Biochemist: A lone tyrosine sits at the edge of a largely hydrophobic, helical site on our target, the nucleotide exchange factor GrpE from Bacteroidales.

The target sequence is: MNEEYQKSIEEEITLIKRENLKLKNDMEEMIITNERKIDEMISEFIKVIDSFDKSETVVKEKGLDQEETSQKAIKRMLQPKKVAATILDKYDVHKIDILGKPINEDICTIVETEPDLEQEDGIVISIEKDGYTRGNRLIRRAEVVVIKN

The starting minibinder is: MSEEELLEKIFYAEDPEEVKELIKQYQEENGEEISLSLAMFVILMFKARMKNILGDEEEAKEKAREVVRELKEEGLIDEDDEEFLFNAV

In silico complex, binder last:
């Protein structure tokens, strides 16, 4: 009788250990899936920021920011972009800092080249579209213009 | 409600009525109308959220346009702002 009771307990312990392993594996899969969904949503959030960045660039290229009243209006229109940057910082999302540095094609895509004999080959001279990282993960490569002589 | 709090809450919004209510609450607490640029940012953020959930650009666009229509129906934006936002999304 004590052997049958002890065997029943050992079978229950074995079953519980298997269930715990399964739950651990399921939890690990859920964590990975959730992090991917967050990365995807941040990627879409960044596209909204791109729209405001592009508008800011067009305003500057057309010289529409030369008068003080216009400058104040444009700053106010772009304020949501600054607020969004604060939110991105909470998620450890940062712009790729590559302007003026040698190209790194792991984190950048070259979309155009320009010659400039006063600069070395492969130096990034402009960022056409910002790239972003979240912690150690790449969310999006920067799109850049580099020197090619 | 601050602009930061509004944008954070939009990050989790799941339907157009939530977005409309958040904008309404923002205006009531601040005692002033939401700026057109902030409203546009909020609605574009919601569109991005819906695209993530629904997996379809056109469905997300329609959800964002539903927010615009609801804002107008409740008197939170005028007809000129409605037209601008409807075309911006």
């Amino acid at each position: 009788m004590n052997e049958e009771y002890q065997k029943s307990i050992e079978e229950e312990i074995t079953l519980i250990k298997r269930e715990n392993l399964k739950l651990k594996n399921d939890m690990e899969e859920m964590i990975i899936t959730n992090e991917r969904k967050i990365d995807e949503m941040i990627s879409e959030f960044i596209k909204v920021i791109d729209s405001f960045d592009k508008s800011e660039t067009v305003v500057k290229e057309k010289g529409l920011d030369q008068e003080e009243t216009s400058q104040k209006a444009i700053k106010r229109m772009l304020q949501p972009k600054k607020v969004a940057a604060t939110i991105l910082d909470k998620y450890d999302v940062h712009k790729i800092d590559i302007l003026g540095k040698p190209i790194n094609e792991d984190i950048c895509t070259i979309v155009e080249t320009e010659p400039d004999l006063e600069q070395e080959d492969g130096i990034v001279i402009s960022i056409e579209k910002d790239g972003y990282t979240r912690g150690n993960r790449l969310i999006r490569r920067a799109e850049v213009v580099v020197i090619k002589n | 409600m601050s602009e930061e709090e509004l944008l954070e809450k939009i990050f989790y919004a799941e339907d157009p009525e939530e977005v409309k209510e958040l904008i309404k609450q923002y205006q009531e607490e601040n005692g002033e109308e939401i700026s057109l640029s902030l409203a546009m940012f909020v609605i574009l953020m919601f569109k991005a959220r819906m695209k993530n959930i629904l997996g379809d650009e056109e469905e997300a666009k329609e959800k964002a346009r539903e927010v615009v229509r609801e804002l107008k129906e409740e008197g939170l934006i005028d007809e000129d702002d409605e037209e601008f936002l409807f075309n911006a999304v």

How should I read the mutants?

Structural biologist: Every structure here, and every gain, loss or lack of effect, is computed rather than measured. Changes are always in the binder, and each mutant is compared with its parent, the best design so far.

Biochemist: Take tyrosine in place of Arg49, which rests against the target's Met41 from binder helix 3.

Structural biologist: Predicted binding is greatly reduced, and no reliable bound arrangement emerges. A rigid, neutral ring may be a poor substitute for a flexible, positively charged chain.

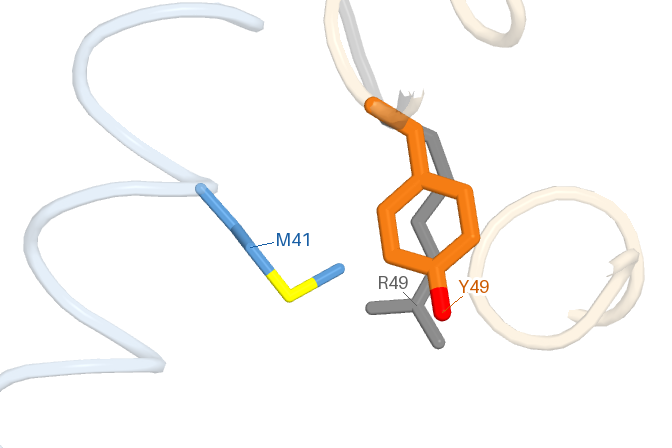
Tyrosine (orange) in place of Arg49 (gray), with the target's Met41 in blue. Throughout, dashed lines are the polar contacts of just the one model drawn; some don't hold up in repeat predictions, and the text doesn't count them.

Biochemist: What about alanine in place of Leu38 and leucine in place of Ala48? The old residues touch the target's Pro80 and Glu44, respectively.

Structural biologist: The pair is predicted to be highly damaging, and the binder's placement becomes uncertain. Shrinking one side chain could lose packing and enlarging the other could cause crowding, but their effects can't be separated.

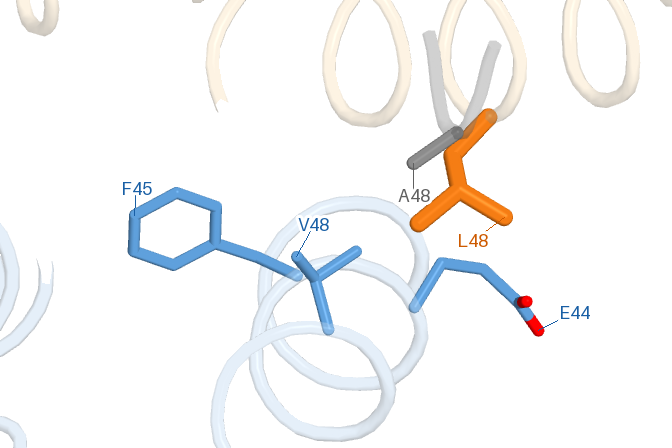
Leucine in place of Ala48, with the target's Glu44, Phe45 and Val48.

Biochemist: Suppose we have valine in place of Leu38, beside the target's Pro80, and methionine in place of Phe41, whose ring meets the target's Val48, Phe52, Pro80, Lys81 and Ala84.

Structural biologist: Predicted binding is reduced, with no dependable structure to inspect. Methionine probably fills that broad hydrophobic pocket less well than a ring, though the shorter valine may contribute.

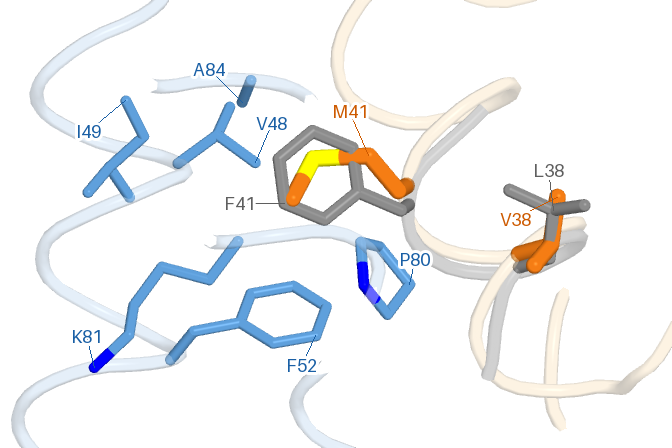
Methionine in place of Phe41 and valine in place of Leu38, with target residues including Val48, Phe52 and Pro80.

Biochemist: On binder helix 1, Leu7 lies against the target's Val83 and Ile87. What does methionine in place of Leu7 do?

Structural biologist: It is predicted to be beneficial, and this mutant becomes the parent. Met7 keeps those partners and also reaches the target's Pro80, plausibly because it is longer and unbranched. The binder's Phe41 gains the target's Phe45 and Ile49 while leaving Lys81, and the binder's Lys51 loses its packing against the target's Glu44.

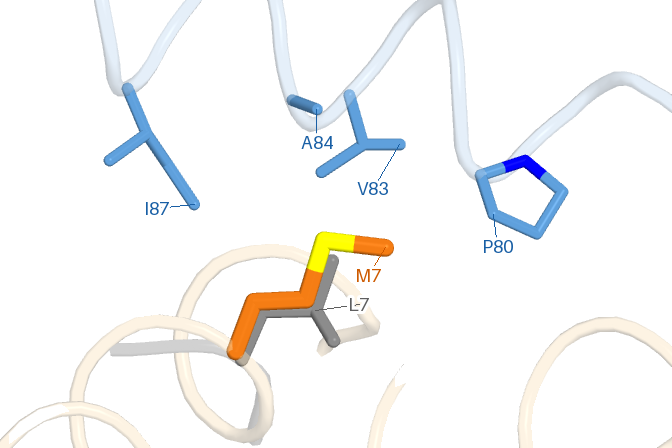
Methionine in place of Leu7, with the target's Pro80, Val83, Ala84 and Ile87.

Biochemist: And valine in place of Ile43 with tyrosine in place of Leu54? Neither old residue consistently touches the target.

Structural biologist: Together they are predicted to be deleterious. The new residues make no steady contact either, yet the binder's Glu3 and Phe41 lose the target's Val83 and Ile49, respectively. The effect may be indirect, through the binder's own packing.

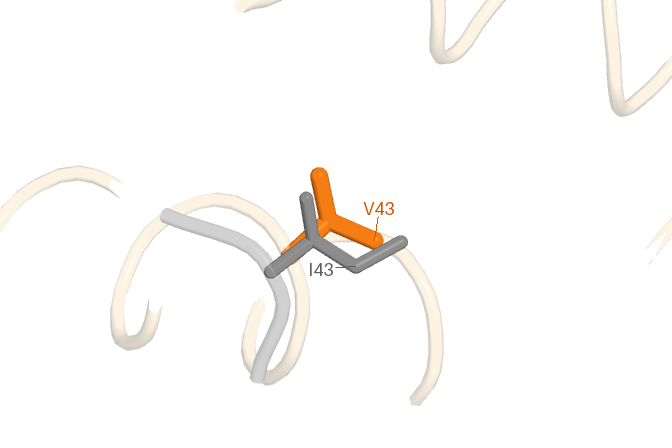
Valine in place of Ile43, with no target residue near enough to draw.

Biochemist: The binder's Glu4 starts out against the target's Val83 and paired with Lys90, while its Met45 meets the target's Phe45. What of isoleucine in place of Glu4 and tryptophan in place of Met45?

Structural biologist: Predicted binding is sharply reduced, and the complex is poorly defined. Tryptophan may be too bulky for the middle of the interface, or the lost negative charge may matter.

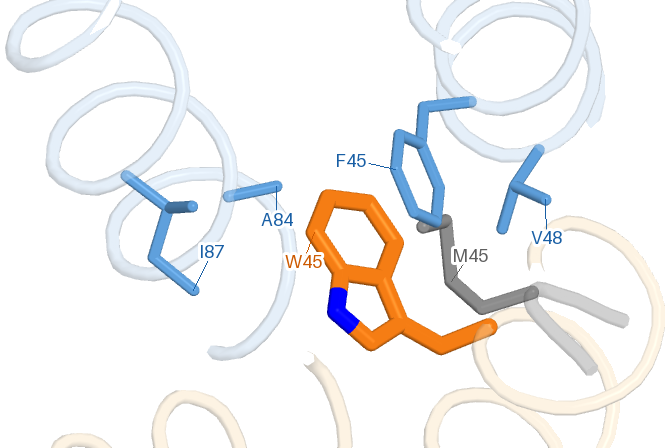
Tryptophan in place of Met45, with the target's Phe45, Val48, Ala84 and Ile87.

Biochemist: In this parent, Arg49 only grazes the target's Met41. How does valine in place of Arg49 fare?

Structural biologist: That is predicted to be severely damaging, leaving no trustworthy placement. So faint a contact doesn't explain the loss. With both a large ring and a small branched residue disfavored, I suspect arginine's charge or reach matters.

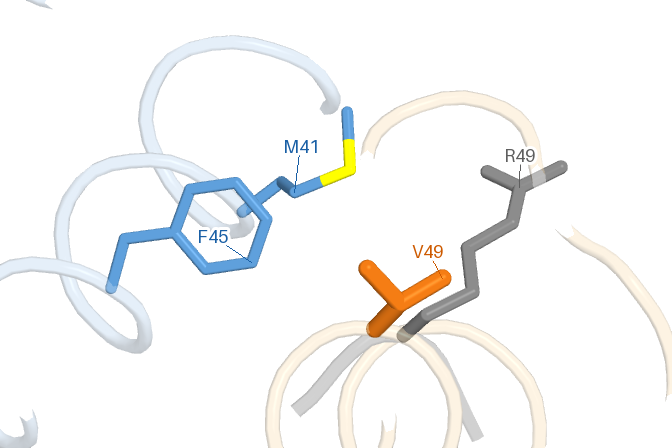
Valine in place of Arg49, with the target's Met41 and Phe45.

Biochemist: Consider phenylalanine in place of Tyr12, methionine in place of Glu70 and glutamine in place of Ala88. Only Tyr12 has a steady contact, a hydrogen bond to the target's Tyr91.

Structural biologist: Predicted binding is reduced. Phenylalanine lacks the hydroxyl for that bond, and none of the new residues holds a target contact. The binder's Met7 trades the target's Pro80 for Ala84, and its Met45 gains the target's Val48. The cost could come from the missing bond or from the changes outside the interface.

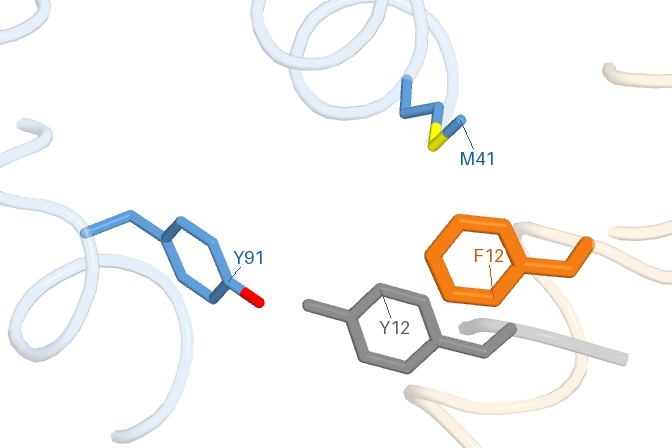
Phenylalanine in place of Tyr12, with the target's Met41 and Tyr91.

Biochemist: What about isoleucine in place of Met7, which touches the target's Pro80, Val83 and Ile87?

Structural biologist: The change is predicted to be damaging. Isoleucine has the same partners, but the binder's Phe41 slips away from the target's Ile49. Since leucine also trails methionine, a flexible, unbranched chain seems to let the surfaces settle better.

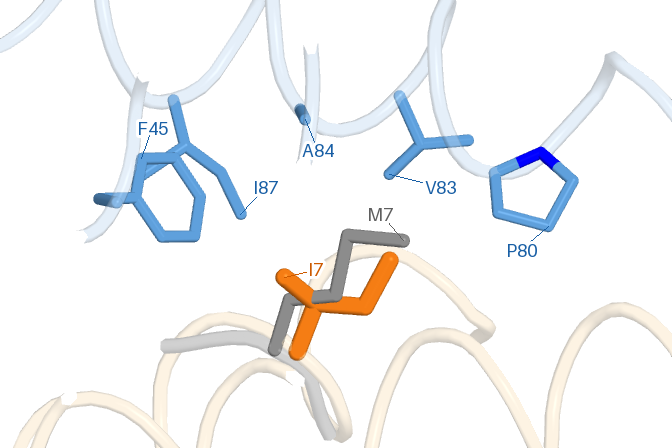
Isoleucine in place of Met7, with target residues including Pro80, Val83 and Ile87.

Biochemist: Now methionine in place of Phe11 and phenylalanine in place of Tyr12. Phe11 leans on the target's Met41 and Tyr91, and Tyr12 hydrogen-bonds to that same tyrosine.

Structural biologist: Predicted binding is greatly improved, so both changes enter the parent. Met11 reaches the target's Phe45, and Phe12 takes over against the target's Met41. The binder's Glu8 leaves the target's Ile87 to touch and hydrogen-bond with Tyr91, while the target's Ala84 passes from binder Phe41 to Met7.

Removing the ring at position 11 may let its neighbors find better partners. Phe12 also appears in a mutant with reduced predicted binding, so its value may depend on context, and neither change earns the credit alone.

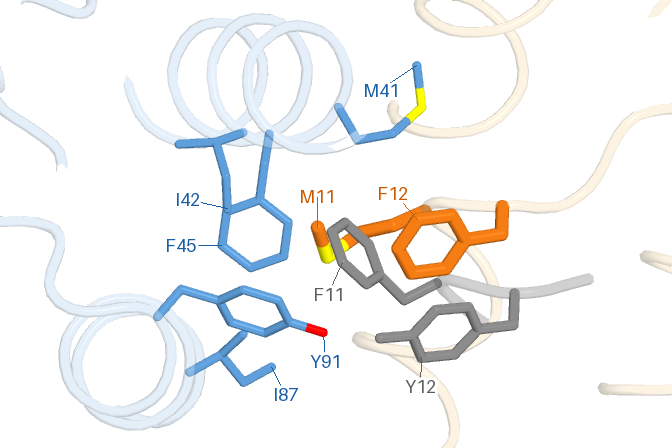
Methionine in place of Phe11 and phenylalanine in place of Tyr12, with target residues including Met41, Phe45 and Tyr91.

Biochemist: Arg49 contacts the target's Met41 in this parent. What happens with methionine in place of Arg49?

Structural biologist: It is predicted to be strongly deleterious, although Met49 touches both Met41 and Glu44 on the target. Length and packing apparently aren't enough. Tyrosine, valine and methionine all remove a positive charge near the target's acidic Glu40 and Glu44, so electrostatics is a reasonable guess, though no salt bridge from Arg49 appears.

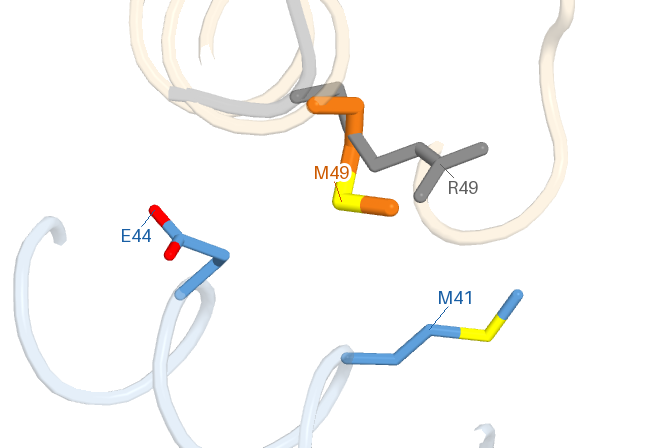
Methionine in place of Arg49, with the target's Met41 and Glu44.

Biochemist: And leucine in place of Met45 together with methionine in place of Arg49? Met45 now lies against the target's Glu44, Phe45 and Val48, and Arg49 against its Met41.

Structural biologist: Here predicted binding is greatly reduced, without a convincing bound structure. Losing Arg49 could account for that by itself, so we learn little about the leucine.

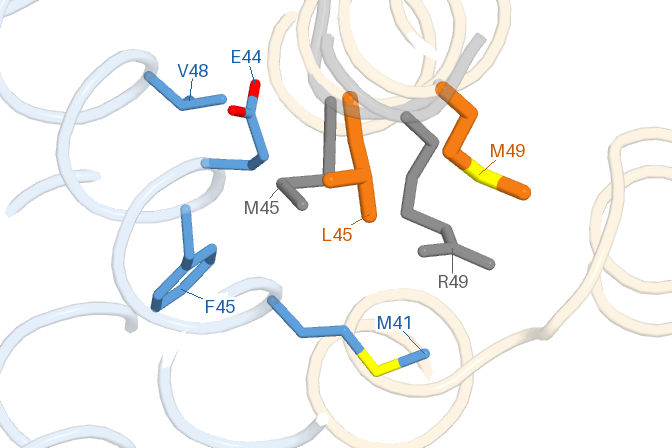
Leucine in place of Met45 and methionine in place of Arg49, with the target's Met41, Glu44, Phe45 and Val48.

Biochemist: The binder's Glu8 forms a salt bridge with the target's Lys90 and a hydrogen bond with its Tyr91. What about phenylalanine in place of Glu8?

Structural biologist: This mutant is predicted to be very damaging. The ring touches Tyr91 but can make neither polar interaction, which probably explains much of the loss. The binder's Glu4 and Arg49 also lose the target's Val83 and Met41, respectively, though its Phe41 regains the target's Ala84.

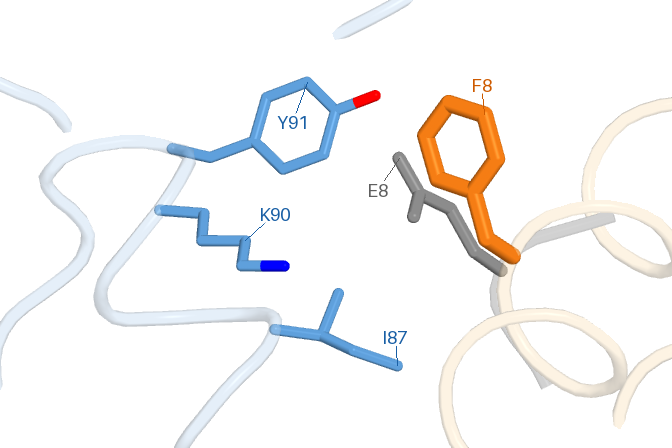
Phenylalanine in place of Glu8, with the target's Ile87, Lys90 and Tyr91.

Biochemist: Take threonine in place of Glu3, phenylalanine in place of Glu4 and alanine in place of Arg49. Both glutamates touch the target's Val83, Glu4 also meets its Ile87, and Arg49 meets its Met41.

Structural biologist: Predicted binding is markedly reduced, and where the binder sits is unclear. Removing the arginine is a likely cause, which leaves the glutamate changes unresolved.

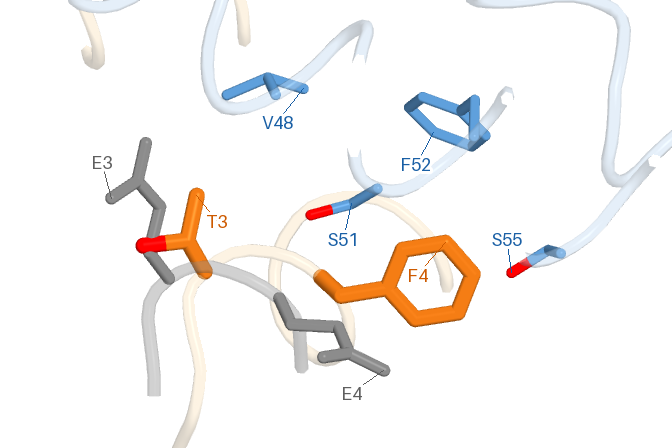
Phenylalanine in place of Glu4 and threonine in place of Glu3, with the old binder overlaid on the new placement and the target's Val48, Ser51, Phe52 and Ser55 drawn.

Biochemist: What of tryptophan in place of Glu8, isoleucine in place of Met11 and leucine in place of Met45? Glu8 engages the target's Lys90 and Tyr91, and both methionines touch its Phe45.

Structural biologist: The combination is predicted to be highly deleterious and gives no credible complex. As with phenylalanine, an aromatic residue at position 8 gives up the carboxylate, a plausible cause, although the other changes may add to it.

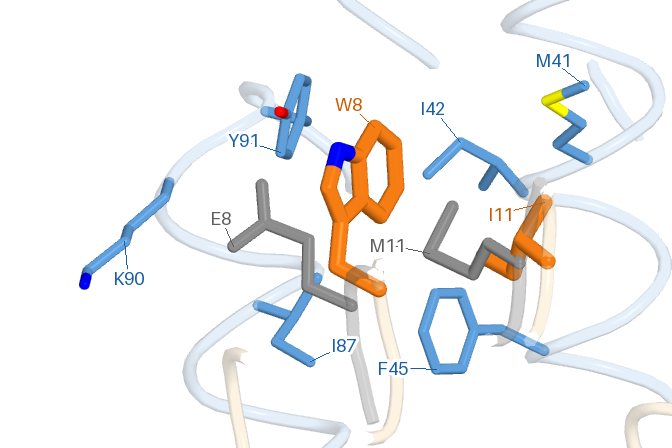
Tryptophan in place of Glu8 and isoleucine in place of Met11, with target residues including Phe45, Lys90 and Tyr91.

Biochemist: In this parent, the binder's Phe41 touches the target's Phe45, Val48, Phe52 and Pro80. How does leucine in place of Phe41 fare?

Structural biologist: It is predicted to be severely damaging. Leucine keeps only the target's Phe52 and Pro80, and the binder's Glu4 and Met7 lose contacts too. The ring probably spans this pocket as leucine or methionine cannot.

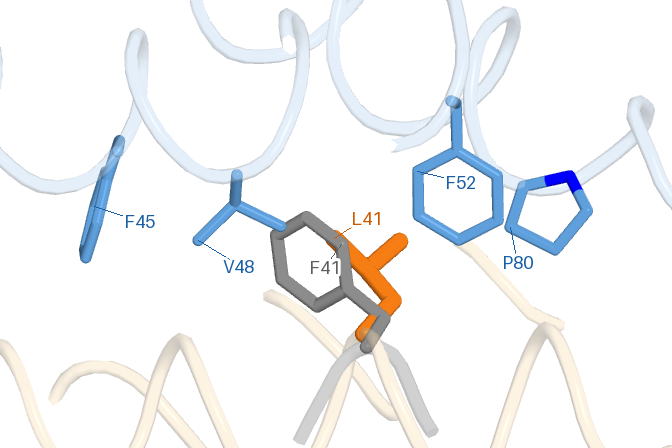
Leucine in place of Phe41, with the target's Phe45, Val48, Phe52 and Pro80.

Biochemist: How about leucine in place of Met45, valine in place of Asn52 and leucine in place of Val67? Met45 touches the target's Glu44, Phe45 and Val48, Asn52 just brushes its Glu40, Met41 and Glu44, and Val67 has no steady target partner.

Structural biologist: This set is predicted to be advantageous and is carried into the parent. Val52 settles against the residues that asparagine only brushes, Leu45 keeps just the target's Phe45, and Leu67 stays off the interface. The binder's Glu8 and Met11 gain the target's Ile87, while Glu8 loses its packing against the target's Tyr91.

Valine may suit the target's methionine and the nonpolar stems of its glutamates, but no mutant isolates it. Leu45 is at least compatible with a predicted gain, despite its presence in earlier losses.

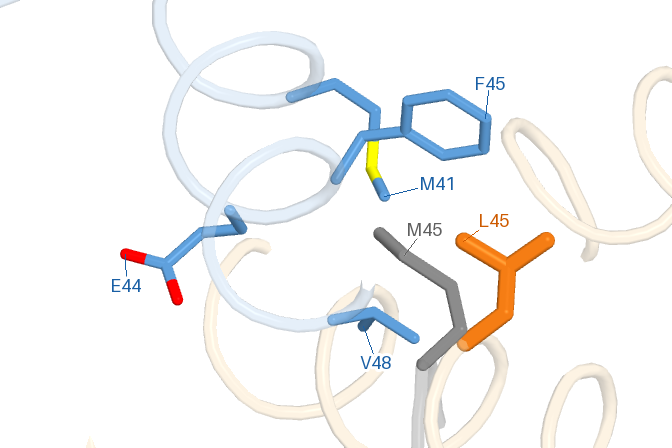
Leucine in place of Met45, with the target's Met41, Glu44, Phe45 and Val48.

Biochemist: Consider valine in place of Leu38, tyrosine in place of Leu44 and histidine in place of Lys51. The leucines touch the target's Pro80 and Val48, respectively, and Lys51 forms a salt bridge with the target's Glu44 while lying near its like-charged Lys47.

Structural biologist: Predicted binding is steeply reduced. Tyr44 spreads across the target's Val48, Ser51 and Phe52, and the binder's Met40 and Leu45 gain contacts. But Val38 and His51 have no steady partners, and the binder's Glu3, Met7 and Phe41 lose some packing. The added contacts apparently don't repay those losses and the missing salt bridge, though no single change can be blamed.

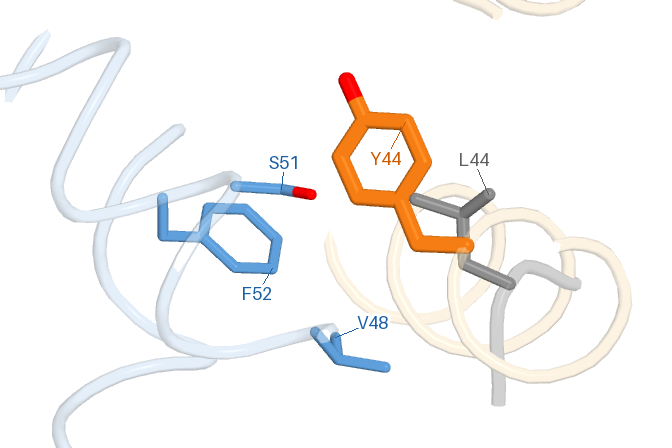
Tyrosine in place of Leu44, with the target's Val48, Ser51 and Phe52.

Biochemist: Which design comes out best overall?

Structural biologist: The one carrying Met7, Met11, Phe12, Leu45, Val52 and Leu67. Its predicted binding is greatly improved over the start, and its interface is modelled with confidence.

Its sequence is: MSEEELMEKIMFAEDPEEVKELIKQYQEENGEEISLSLAMFVILLFKARMKVILGDEEEAKEKARELVRELKEEGLIDEDDEEFLFNAV

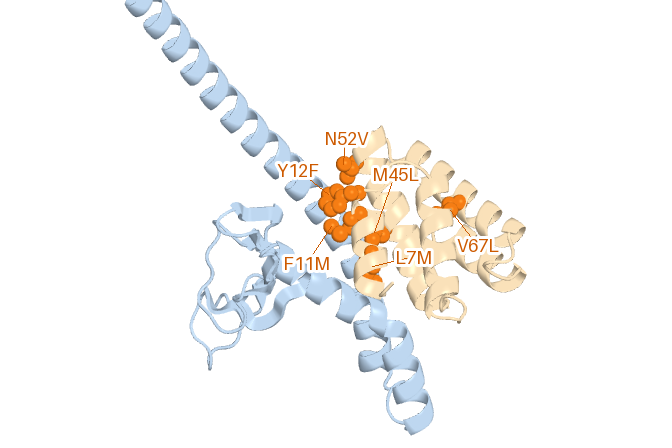
The final complex, with the target pale blue, the binder pale orange and side chains that differ from the start as orange spheres.

Biochemist: So what does this target want from a binder?

Structural biologist: The predictions favor a hydrophobic center with charged edges. Phenylalanine at binder position 41 spans the target's Phe45, Val48, Ile49, Phe52, Pro80 and Ala84. Flexible methionine at 7 covers the target from Pro80 to Ile87. The binder's Met11 and Phe12 are favored as a pair around the target's Met41 and Phe45, and its Leu45 and Val52 as part of a set with Leu67. At the edges, the predictions favor glutamate at 8 facing the target's Lys90 and arginine at 49, and, less certainly, keeping the binder's Leu38 and Lys51.

They argue against neutral replacements for Arg49, aromatic residues at 8, branched chains at 7 and loss of the ring at 41. Extra bulk at 44, 45 or 48 also looks risky, although that evidence comes only from combined changes.